# Designing a nanobody against a bacterial TIGR00153 family protein

Target, a TIGR00153 family protein: MLKKSFFGGKIEQEVIEKMKRHIEFLCSAFETFKTAMVNQDKELMSSVSDLEREGDIVRREIASSIYEGAFLPFLRPNICKFVEIVDDAFDVVEDAALEYTDVELDDKIKDDCAKIADMNLKMCEMLLIAFESLLSGEDLREKTLAIRIYEKKIDEIKFDLIKKLRAKEVKRFWEGKILSDFIFYLTNISDLIEDASDYLQIINVSLR

Starting nanobody, numbered sequentially along the chain: EVQLVESGGGLVQAGGSLRLSCVASGITLDDNFMAWYRQPPGNERDWVATIFGDDTVYADSVKGRFTVSRDNAKNTLYLQMNSLEPEDTATYYCWDLDDSIWGQGTLVTVSS

Predicted complex (target, then binder):
């Protein structure tokens, strides 16, 4: 049996296109975030919230269609969880964007953050490719492995950033709090993208 | 047309070395996420090594014996394989993430 038969109904195809758009808006949010941070462009950074709102609209449309009976019952829980995790990633990148406007980064921390932002974007682009592979029946394993490889590299950078933060002298509590929160949000995006890719694998196994 | 062509496979005795090449055409390798996979006879394709940007990552079974590298001037990905074991016998493929493209593969046979 081909995987496309589980997604072949008219309502399922419409939801699938919205799921693609949801991930595409997330990629746009990560690209906007990366570009804004590299260029130190606070106005562009504030537009991440616009992309989060676009993503939330699409998420609500997807949820409504699933409540109306899209997909077979055995697929719905994992599809819903996948969509929720993508939506959670929007919330986290928006939180990072909001903290960025008030954060001061020294050059070494800034370079690490820029590298993480680039890897977050690449992971999101791989998530879209993995989603498309699920739909077409192509192998997911290379794409989900690539996501895990980036996540592991981000964890290595995160460990080094935590060491730098622990050594950093801050004059005010809120200066330290904002910096810590920014690093937390930025470095936890990859966990969400990896979790989303795990649900694609679970869905894929369910289709045999 | 985007193509990846592997070469450098052959028969080698255990403990020996080989260097595999993967020449890309129709794309430039740049900092792309590129990987080596291998398919042992009668088995599934297994990940071997990855290069992305300046970073390299290896499967546990090949760490310390294999080295992935690239030469952007030649648009070529390499896999240097040292201390080869019979368990390394497989068809080796290179893979490019951006285009999701495989090469045709090159056979490596390691005799005991």
């Amino acid at each position: 049996m081909l995987k496309k038969s589980f997604f072949g109904g008219k309502i399922e195809q419409e939801v699938i296109e919205k799921m693609k758009r949801h991930i595409e808006f997330l990629c746009s949010a990560f690209e906007t975030f990366k570009t804004a941070m590299v260029n130190q462009d606070k106005e562009l950074m504030s537009s991440v919230s616009d992309l989060e709102r676009e993503g939330d609209i699409v998420r609500r449309e997807i949820a409504s269609s699933i409540y109306e009976g899209a997909f077979l019952p055995f697929l719905r829980p994992n599809i819903c969880k996948f969509v929720e995790i993508v939506d959670d990633a929007f919330d986290v990148v928006e939180d990072a964007a909001l903290e960025y406007t008030d954060v001061e980064l020294d050059d070494k921390i800034k370079d690490d953050c820029a590298k993480i932002a680039d890897m977050n974007l690449k992971m999101c682009e791989m998530l879209l490719i993995a989603f498309e592979s699920l739909l077409s029946g192509e192998d997911l394993r290379e794409k989900t492995l690539a996501i895990r490889i980036y996540e592991k590299k981000i964890d290595e950078i995160k460990f080094d950033l935590i060491k730098k933060l622990r050594a950093k002298e801050v004059k005010r509590f809120w200066e330290g709090k904002i910096l810590s929160d920014f690093i937390f949000y930025l470095t936890n995006i990859s966990d969400l993208i990896e979790d989303a890719s795990d649900y694609l694998q679970i869905i894929n196994v369910s289709l045999r | 047309e985007v193509q990846l062509v592997e070469s450098g496979g052959g028969l080698v005795q255990a403990g020996g070395s080989l260097r595999l090449s993967c020449v890309a055409s129709g794309i430039t390798l740049d900092d792309n996420f590129m990987a080596w996979y291998r398919q042992p006879p009668g088995n599934e394709r297994d990940w071997v090594a990855t290069i992305f940007g300046d970073d390299t990552v290896y499967a546990d079974s090949v760490k310390g014996r294999f080295t992935v590298s690239r030469d952007n001037a030649k648009n070529t990905l390499y896999l240097q394989m040292n201390s080869l074991e019979p368990e390394d016998t497989a068809t080796y493929y290179c893979w490019d993430l951006d285009d999701s493209i495989w090469g045709q593969g090159t056979l490596v046979t390691v005799s005991s």

All structures here are computed, and their implications for binding are predictions that no experiment has checked.

## Asp32 and Leu52

Problem: How does the starting nanobody fare with aspartate in place of Asn32 in CDR1 and leucine in place of Phe52 in CDR2?

Solution: The pair is expected to hurt, so the starting design remains the current lead. Phe52 rests against target Ile149, Tyr150 and Lys153, while the smaller leucine reaches only Tyr150, which may explain the loss. Neither side chain at binder position 32 makes steady contact.

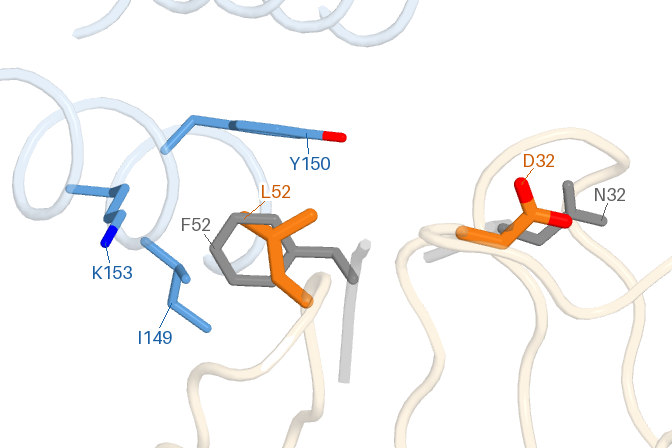
Leucine in place of Phe52 and aspartate in place of Asn32, with old side chains gray, new ones orange, and target Ile149, Tyr150 and Lys153 blue. Here and below, any dashes link polar atoms that lie close in one sampled model; the discussion ignores those that don't recur across predictions.

## Tyr50 and Tyr52

Problem: What happens in CDR2 with tyrosine in place of both Thr50 and Phe52?

Solution: The modelled interaction gets stronger, making this candidate the current lead. Tyr50 covers target Ala146 as well as Ile149, which threonine already touched. Tyr52 leaves phenylalanine's site to lie against target Lys122 and hydrogen-bond to Glu125. The binder also shifts, rearranging other contacts, so neither change earns the credit alone.

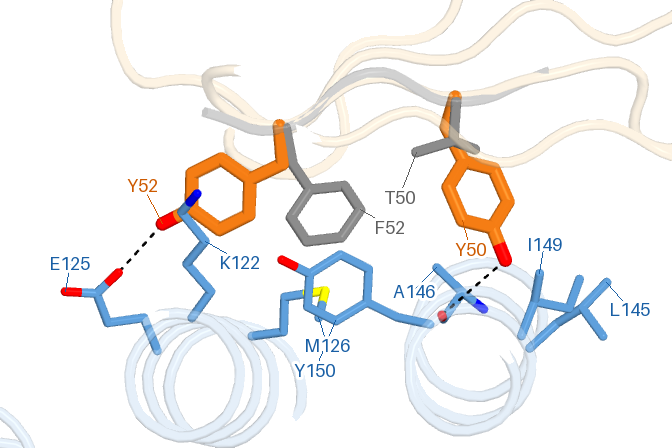
Tyrosines at 50 and 52, overlaid on the old binder, near target Lys122, Glu125, Ala146 and Ile149.

## Asp32 and Leu52 beside Tyr50

Problem: How does the current lead respond to aspartate in place of Asn32 and leucine in place of Tyr52?

Solution: A large loss is predicted. Leucine touches target Met119 and Tyr150 but cannot replace tyrosine's hydrogen bond to Glu125, and binder Asp55 loses its salt bridge to target Lys122. Asp32 again makes no steady contact, though an indirect effect remains possible.

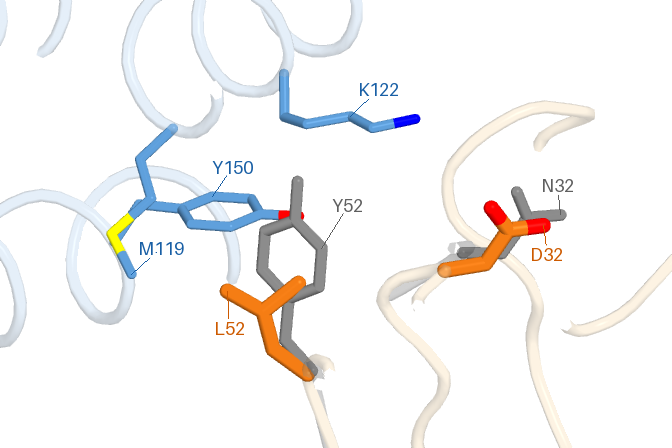
Leu52 and Asp32, overlaid on the old binder, with target Met119, Lys122 and Tyr150.

## Tyr33 and Leu52

Problem: What about tyrosine in place of Phe33 in CDR1, with leucine in place of Tyr52?

Solution: These changes are expected to help, and both enter the current lead. Phe33 lay against target Met126 and Ala146. Tyr33 keeps Met126, adds Lys122 and takes over the hydrogen bond to Glu125, while Leu52 settles against target Met126 and Tyr150. Leucine plausibly suits this spot once another residue supplies that polar contact.

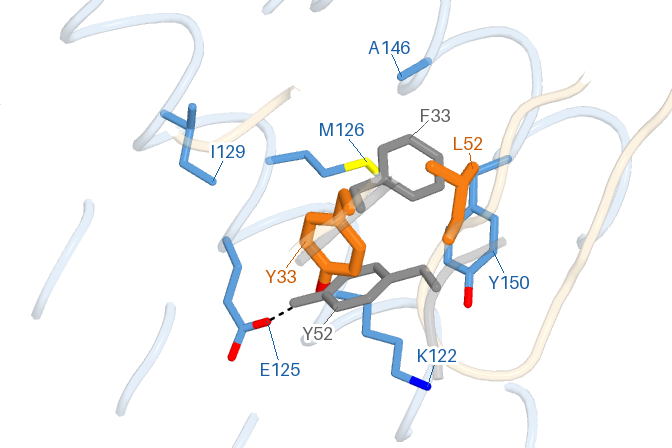
Tyr33 and Leu52 with target Lys122, Glu125, Met126 and Tyr150.

## Met52 and Arg100

Problem: What follows from methionine in place of Leu52 and, in CDR3, arginine in place of Ser100?

Solution: The combination is predicted to be harmless but no improvement, so the current lead stays. Met52 keeps target Tyr150 and exchanges Met126 for Met119 and Lys153. Arg100 trades serine's contacts with target Glu138 and Lys143 for Ile129. As the binder shifts, its Tyr33 hydrogen-bonds to target Asp118 instead of Glu125, perhaps compensating.

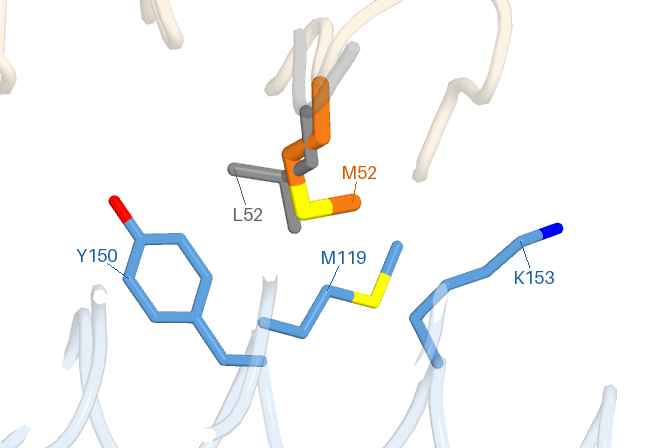
Met52, overlaid on the old binder, with target Met119, Tyr150 and Lys153.

## Arg33 and Tyr55

Problem: What is the effect of arginine in place of Tyr33 and tyrosine in place of Asp55 in CDR2?

Solution: The modelled interaction gets much weaker, with no reliable placement for the binder. Asp55 had formed salt bridges with target Lys115 and Lys153, which neutral tyrosine cannot do. Arginine also removes the ring that lay on target Lys122 and Met126. Either could be responsible.

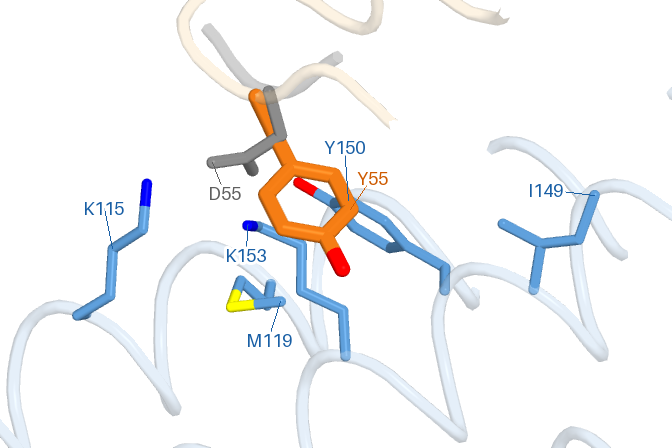
Tyr55, superposed on the earlier pose, near target Lys115, Tyr150 and Lys153.

## Phe33 and Phe97

Problem: How does a candidate fare with phenylalanine in place of both Tyr33 and CDR3's Leu97?

Solution: This is predicted to be very harmful, and the docking becomes uncertain. Phe33 lacks the hydroxyl that bonds to target Glu125, and Leu52 cannot supply one as Tyr52 once did. A rigid ring may also fit poorly where Leu97 met target Ile129 and Lys143.

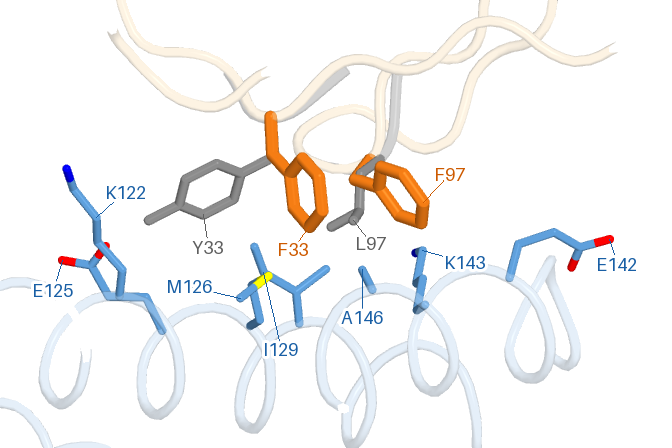
Phe33 and Phe97, superposed on the earlier pose, near target Glu125, Met126, Ile129 and Lys143.

## Lys33 and Glu55

Problem: What comes of lysine in place of Tyr33 and glutamate in place of Asp55?

Solution: The result is a large predicted loss. Lys33 keeps tyrosine's target neighbors and forms a salt bridge with Glu125. Glu55 retains the bridge to target Lys153 but not Lys115. Farther away, binder Trp95 loses target Asp139 and binder Leu97 loses target Ile129. Pairing opposite charges is apparently not enough.

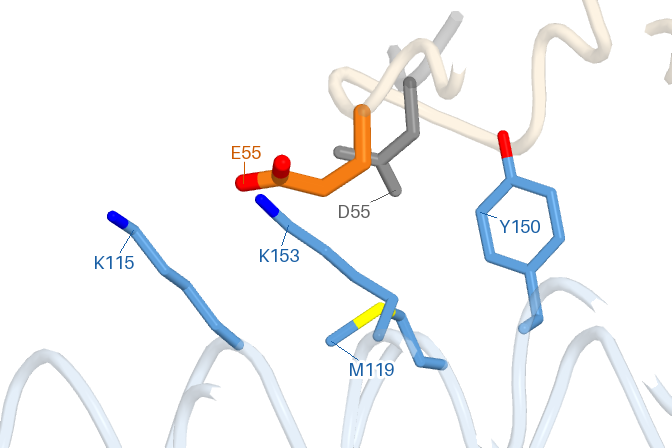
Glu55 with target Lys115, Met119, Tyr150 and Lys153.

## Glu52 and Thr100

Problem: What happens with glutamate in place of Leu52 and threonine in place of Ser100?

Solution: The pair is expected to hurt badly, and no dependable pose emerges. Glutamate brings charge to where leucine lay against target Met126 and Tyr150, probably a costly place to shed water. Threonine keeps a hydroxyl like the one serine offered target Lys143, but its effect is not isolated.

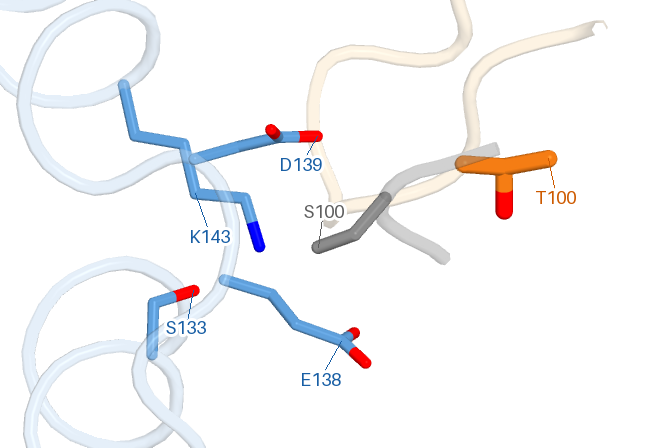
Thr100, superposed on the earlier pose, near target Glu138, Asp139 and Lys143.

## Ile33 and Asp57

Problem: How do isoleucine in place of Tyr33 and aspartate in place of Val57 in CDR2 affect the model?

Solution: The predicted interaction weakens sharply, and the binder docks differently. Ile33 lies against target Ala146, Ile149 and Tyr150, away from tyrosine's partner Glu125. Val57 had rested on target Ile149 and Lys153, whereas aspartate only grazes Lys152. Both changes plausibly undermine the earlier arrangement.

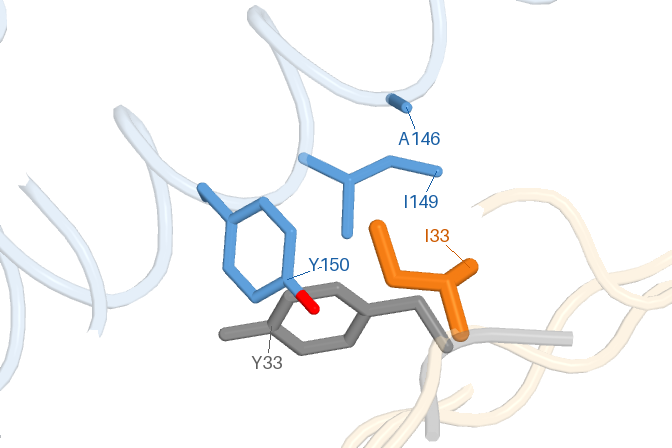
Ile33, overlaid on the old binder, with target Ala146, Ile149 and Tyr150.

## Thr50 and Arg100

Problem: What results from threonine in place of Tyr50 and arginine in place of Ser100?

Solution: A large loss is predicted. Threonine keeps target Ile149 but gives up Ala146 and tyrosine's hydrogen bond to the Glu142 backbone. The binder shifts, and its Tyr33 loses target Glu125. Arg100 leaves serine's partners for target Ile129 and a salt bridge with Glu132. Since arginine was tolerated alongside Met52, Thr50 is the likelier cause.

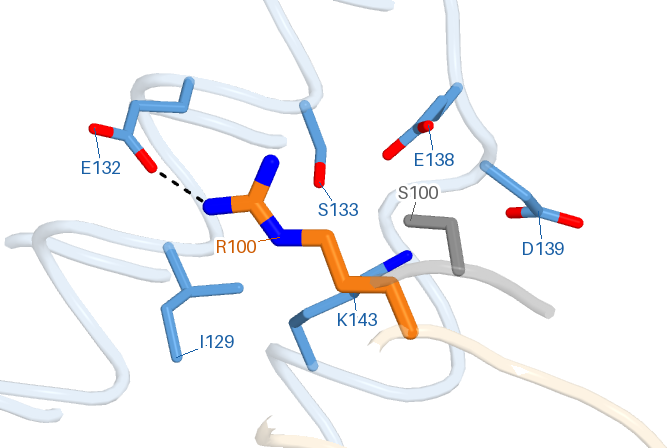
Arg100 with target Ile129, Glu132, Glu138 and Lys143.

## Arg55 and Tyr99

Problem: How does the binder take arginine in place of Asp55 and, in CDR3, tyrosine in place of Asp99?

Solution: The changes are predicted to be very harmful, leaving no trustworthy pose. Arginine puts positive charge where aspartate paired with target Lys115 and Lys153, so repulsion is plausible. Asp99 only brushed target Glu138, though a bulky replacement could matter too.

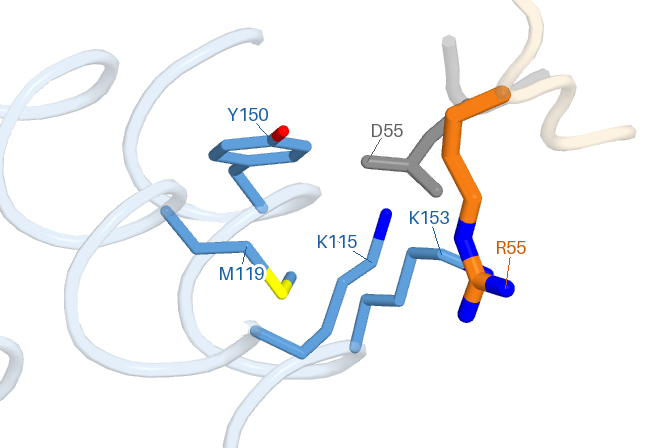
Arg55, superposed on the earlier pose, near target Lys115, Tyr150 and Lys153.

## Arg54 and Val100

Problem: What about arginine in place of Asp54 in CDR2 and valine in place of Ser100?

Solution: Predicted binding is about unchanged, and the current lead stands. Arg54 removes a like-charge encounter with target Asp118 but finds no steady partner. Val100 exchanges target Glu138 and Lys143 for Ile129. The binder shifts, its Tyr33 again bonding to target Asp118 instead of Glu125, so gains and losses may cancel.

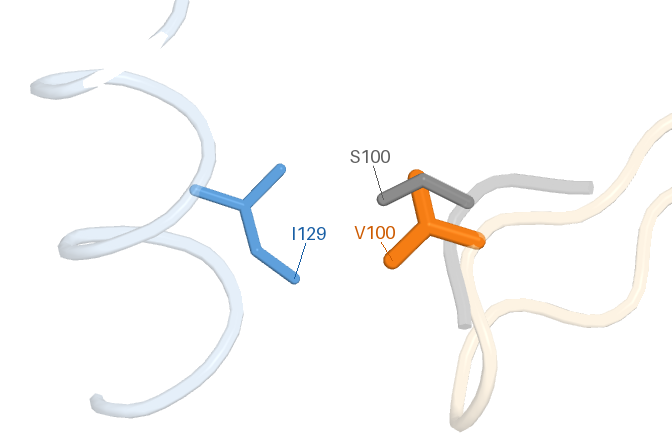
Val100, overlaid on the old binder, with target Ile129.

## Gly33 and Glu50

Problem: What follows from glycine in place of Tyr33 and glutamate in place of Tyr50?

Solution: The modelled interaction gets far weaker, without a convincing pose. Glycine has no side chain to reach target Lys122, Glu125 or Met126. Glutamate brings negative charge to tyrosine's place beside the target's nonpolar Ala146 and Ile149 and acidic Glu142, a likely mismatch.

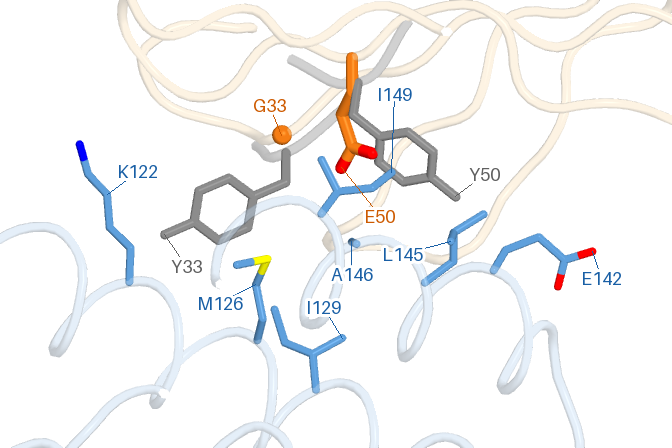
Gly33 and Glu50, superposed on the earlier pose, near target Lys122, Met126, Glu142, Ala146 and Ile149.

## Arg53 and Ile97

Problem: How does a candidate fare with arginine in place of Gly53 in CDR2 and isoleucine in place of Leu97?

Solution: A gain is predicted, and both changes join the current lead. Glycine only skimmed target Lys122, whereas Arg53 reaches Glu125 for a salt bridge, with binder Tyr33 still bonded there. Ile97 trades target Ile129 for Met126 and stays against Lys143, without leucine's backbone hydrogen bond. Either change may contribute.

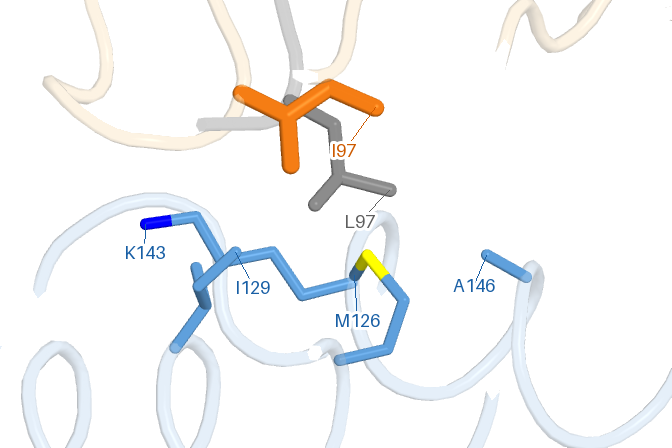
Ile97 with target Met126, Ile129, Lys143 and Ala146.

## Pro52 and Glu54

Problem: What is the effect of proline in place of Leu52 and glutamate in place of Asp54?

Solution: They are expected to hurt greatly, and the binder's placement becomes unclear. Proline may distort CDR2 and forfeit leucine's contacts with target Lys122, Met126 and Tyr150. Glutamate keeps the charge with which Asp54 paired with target Lys122, near the acidic Asp118, but alters its reach.

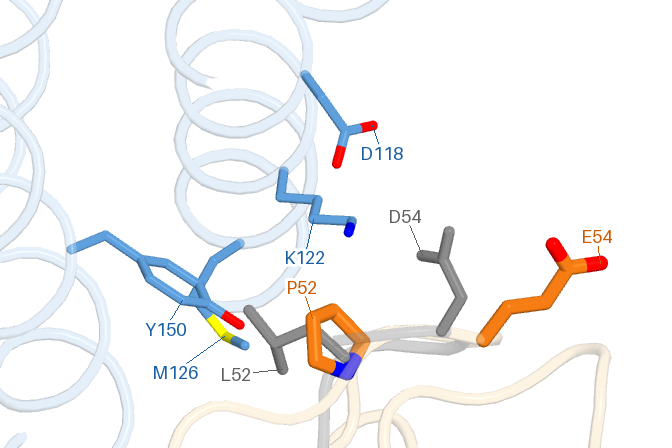
Pro52 and Glu54 with target Asp118, Lys122, Met126 and Tyr150.

## Asn98 and Trp100

Problem: What happens in CDR3 with asparagine in place of Asp98 and tryptophan in place of Ser100?

Solution: The modelled interaction weakens greatly. Tryptophan spreads over target Glu132, Ser133, Ser136, Glu138 and Lys143, hydrogen-bonding to Ser133. However, serine's bond to target Asp139 disappears, and binder Trp95 and Trp102 also lose that residue, which may outweigh the added surface. Binder position 98 only grazes target Ile129 either way.

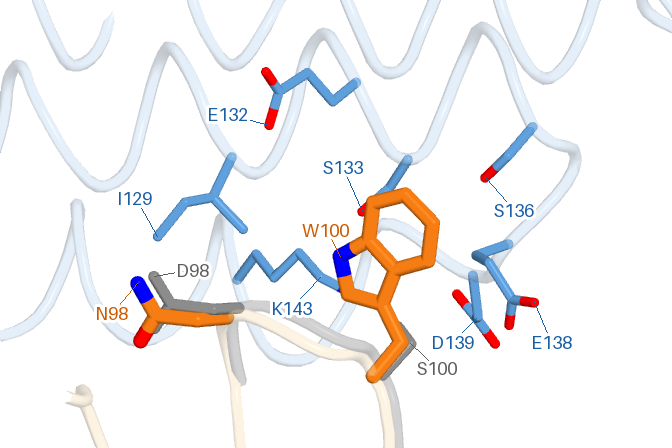
Trp100 and Asn98 with target Ile129, Glu132, Ser133, Glu138 and Asp139.

## Phe50 and Ser98

Problem: What comes of phenylalanine in place of Tyr50 and serine in place of Asp98?

Solution: This is predicted to be very harmful. Phenylalanine keeps target Ala146 and Ile149 and adds Leu145, but cannot hydrogen-bond to the Glu142 backbone. Ser98, like aspartate, scarcely meets target Ile129. The missing hydroxyl is a plausible cause, although both candidates lacking Asp98 fare poorly, so its charge may matter too.

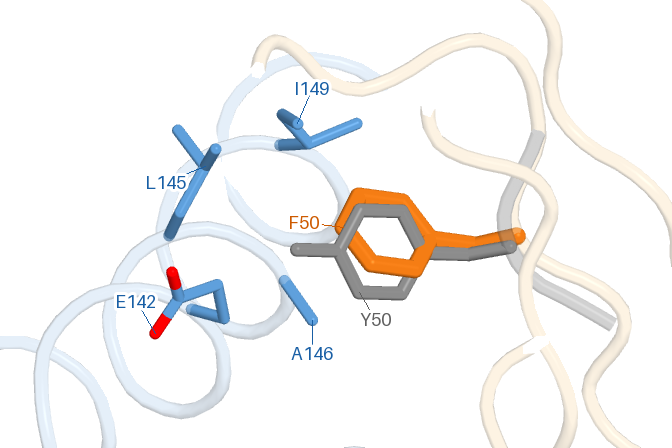
Phe50 with target Glu142, Leu145, Ala146 and Ile149.

## What the predictions favor

The best design carries Tyr33, Tyr50, Leu52, Arg53 and Ile97, a large predicted gain over the start with a confidently modelled interface.

Its sequence: EVQLVESGGGLVQAGGSLRLSCVASGITLDDNYMAWYRQPPGNERDWVAYILRDDTVYADSVKGRFTVSRDNAKNTLYLQMNSLEPEDTATYYCWDIDDSIWGQGTLVTVSS

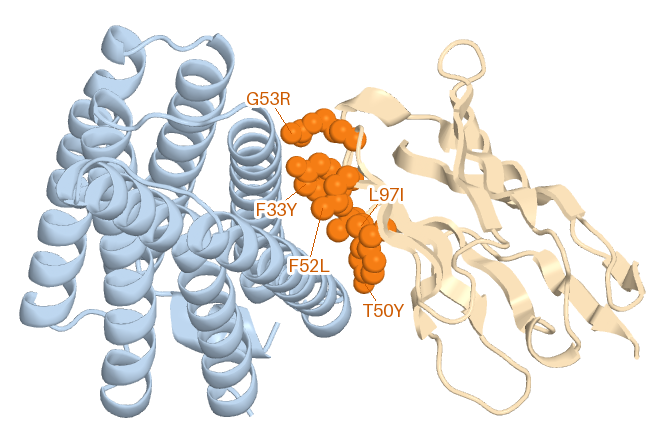
The final complex, with the target pale blue, the binder pale orange and side chains differing from the start as orange spheres.

The predictions favor tyrosines at binder positions 33 and 50, whose rings cover helical surface while hydroxyls reach target Glu125 and the Glu142 backbone. Nonpolar Leu52, Val57 and Ile97 suit the patch formed by target Met126, Ile149 and Tyr150, with framework Trp47 against target Leu145 and Ile149.

Around that patch, the models favor positive Arg53 by target Glu125 and aspartate at binder position 55, hydrogen-bonded to target Tyr150. Binder Trp95, Ser100 and Trp102 hold the target loop at Asp139, though position 100 tolerates some alternatives.

The changes to avoid, each seen only in combination, are removing either key tyrosine, putting acids at binder positions 50, 52 or 57, replacing Asp55, and introducing Pro52, Phe97 or Trp100. Added contacts look most promising when they leave the existing ones in place.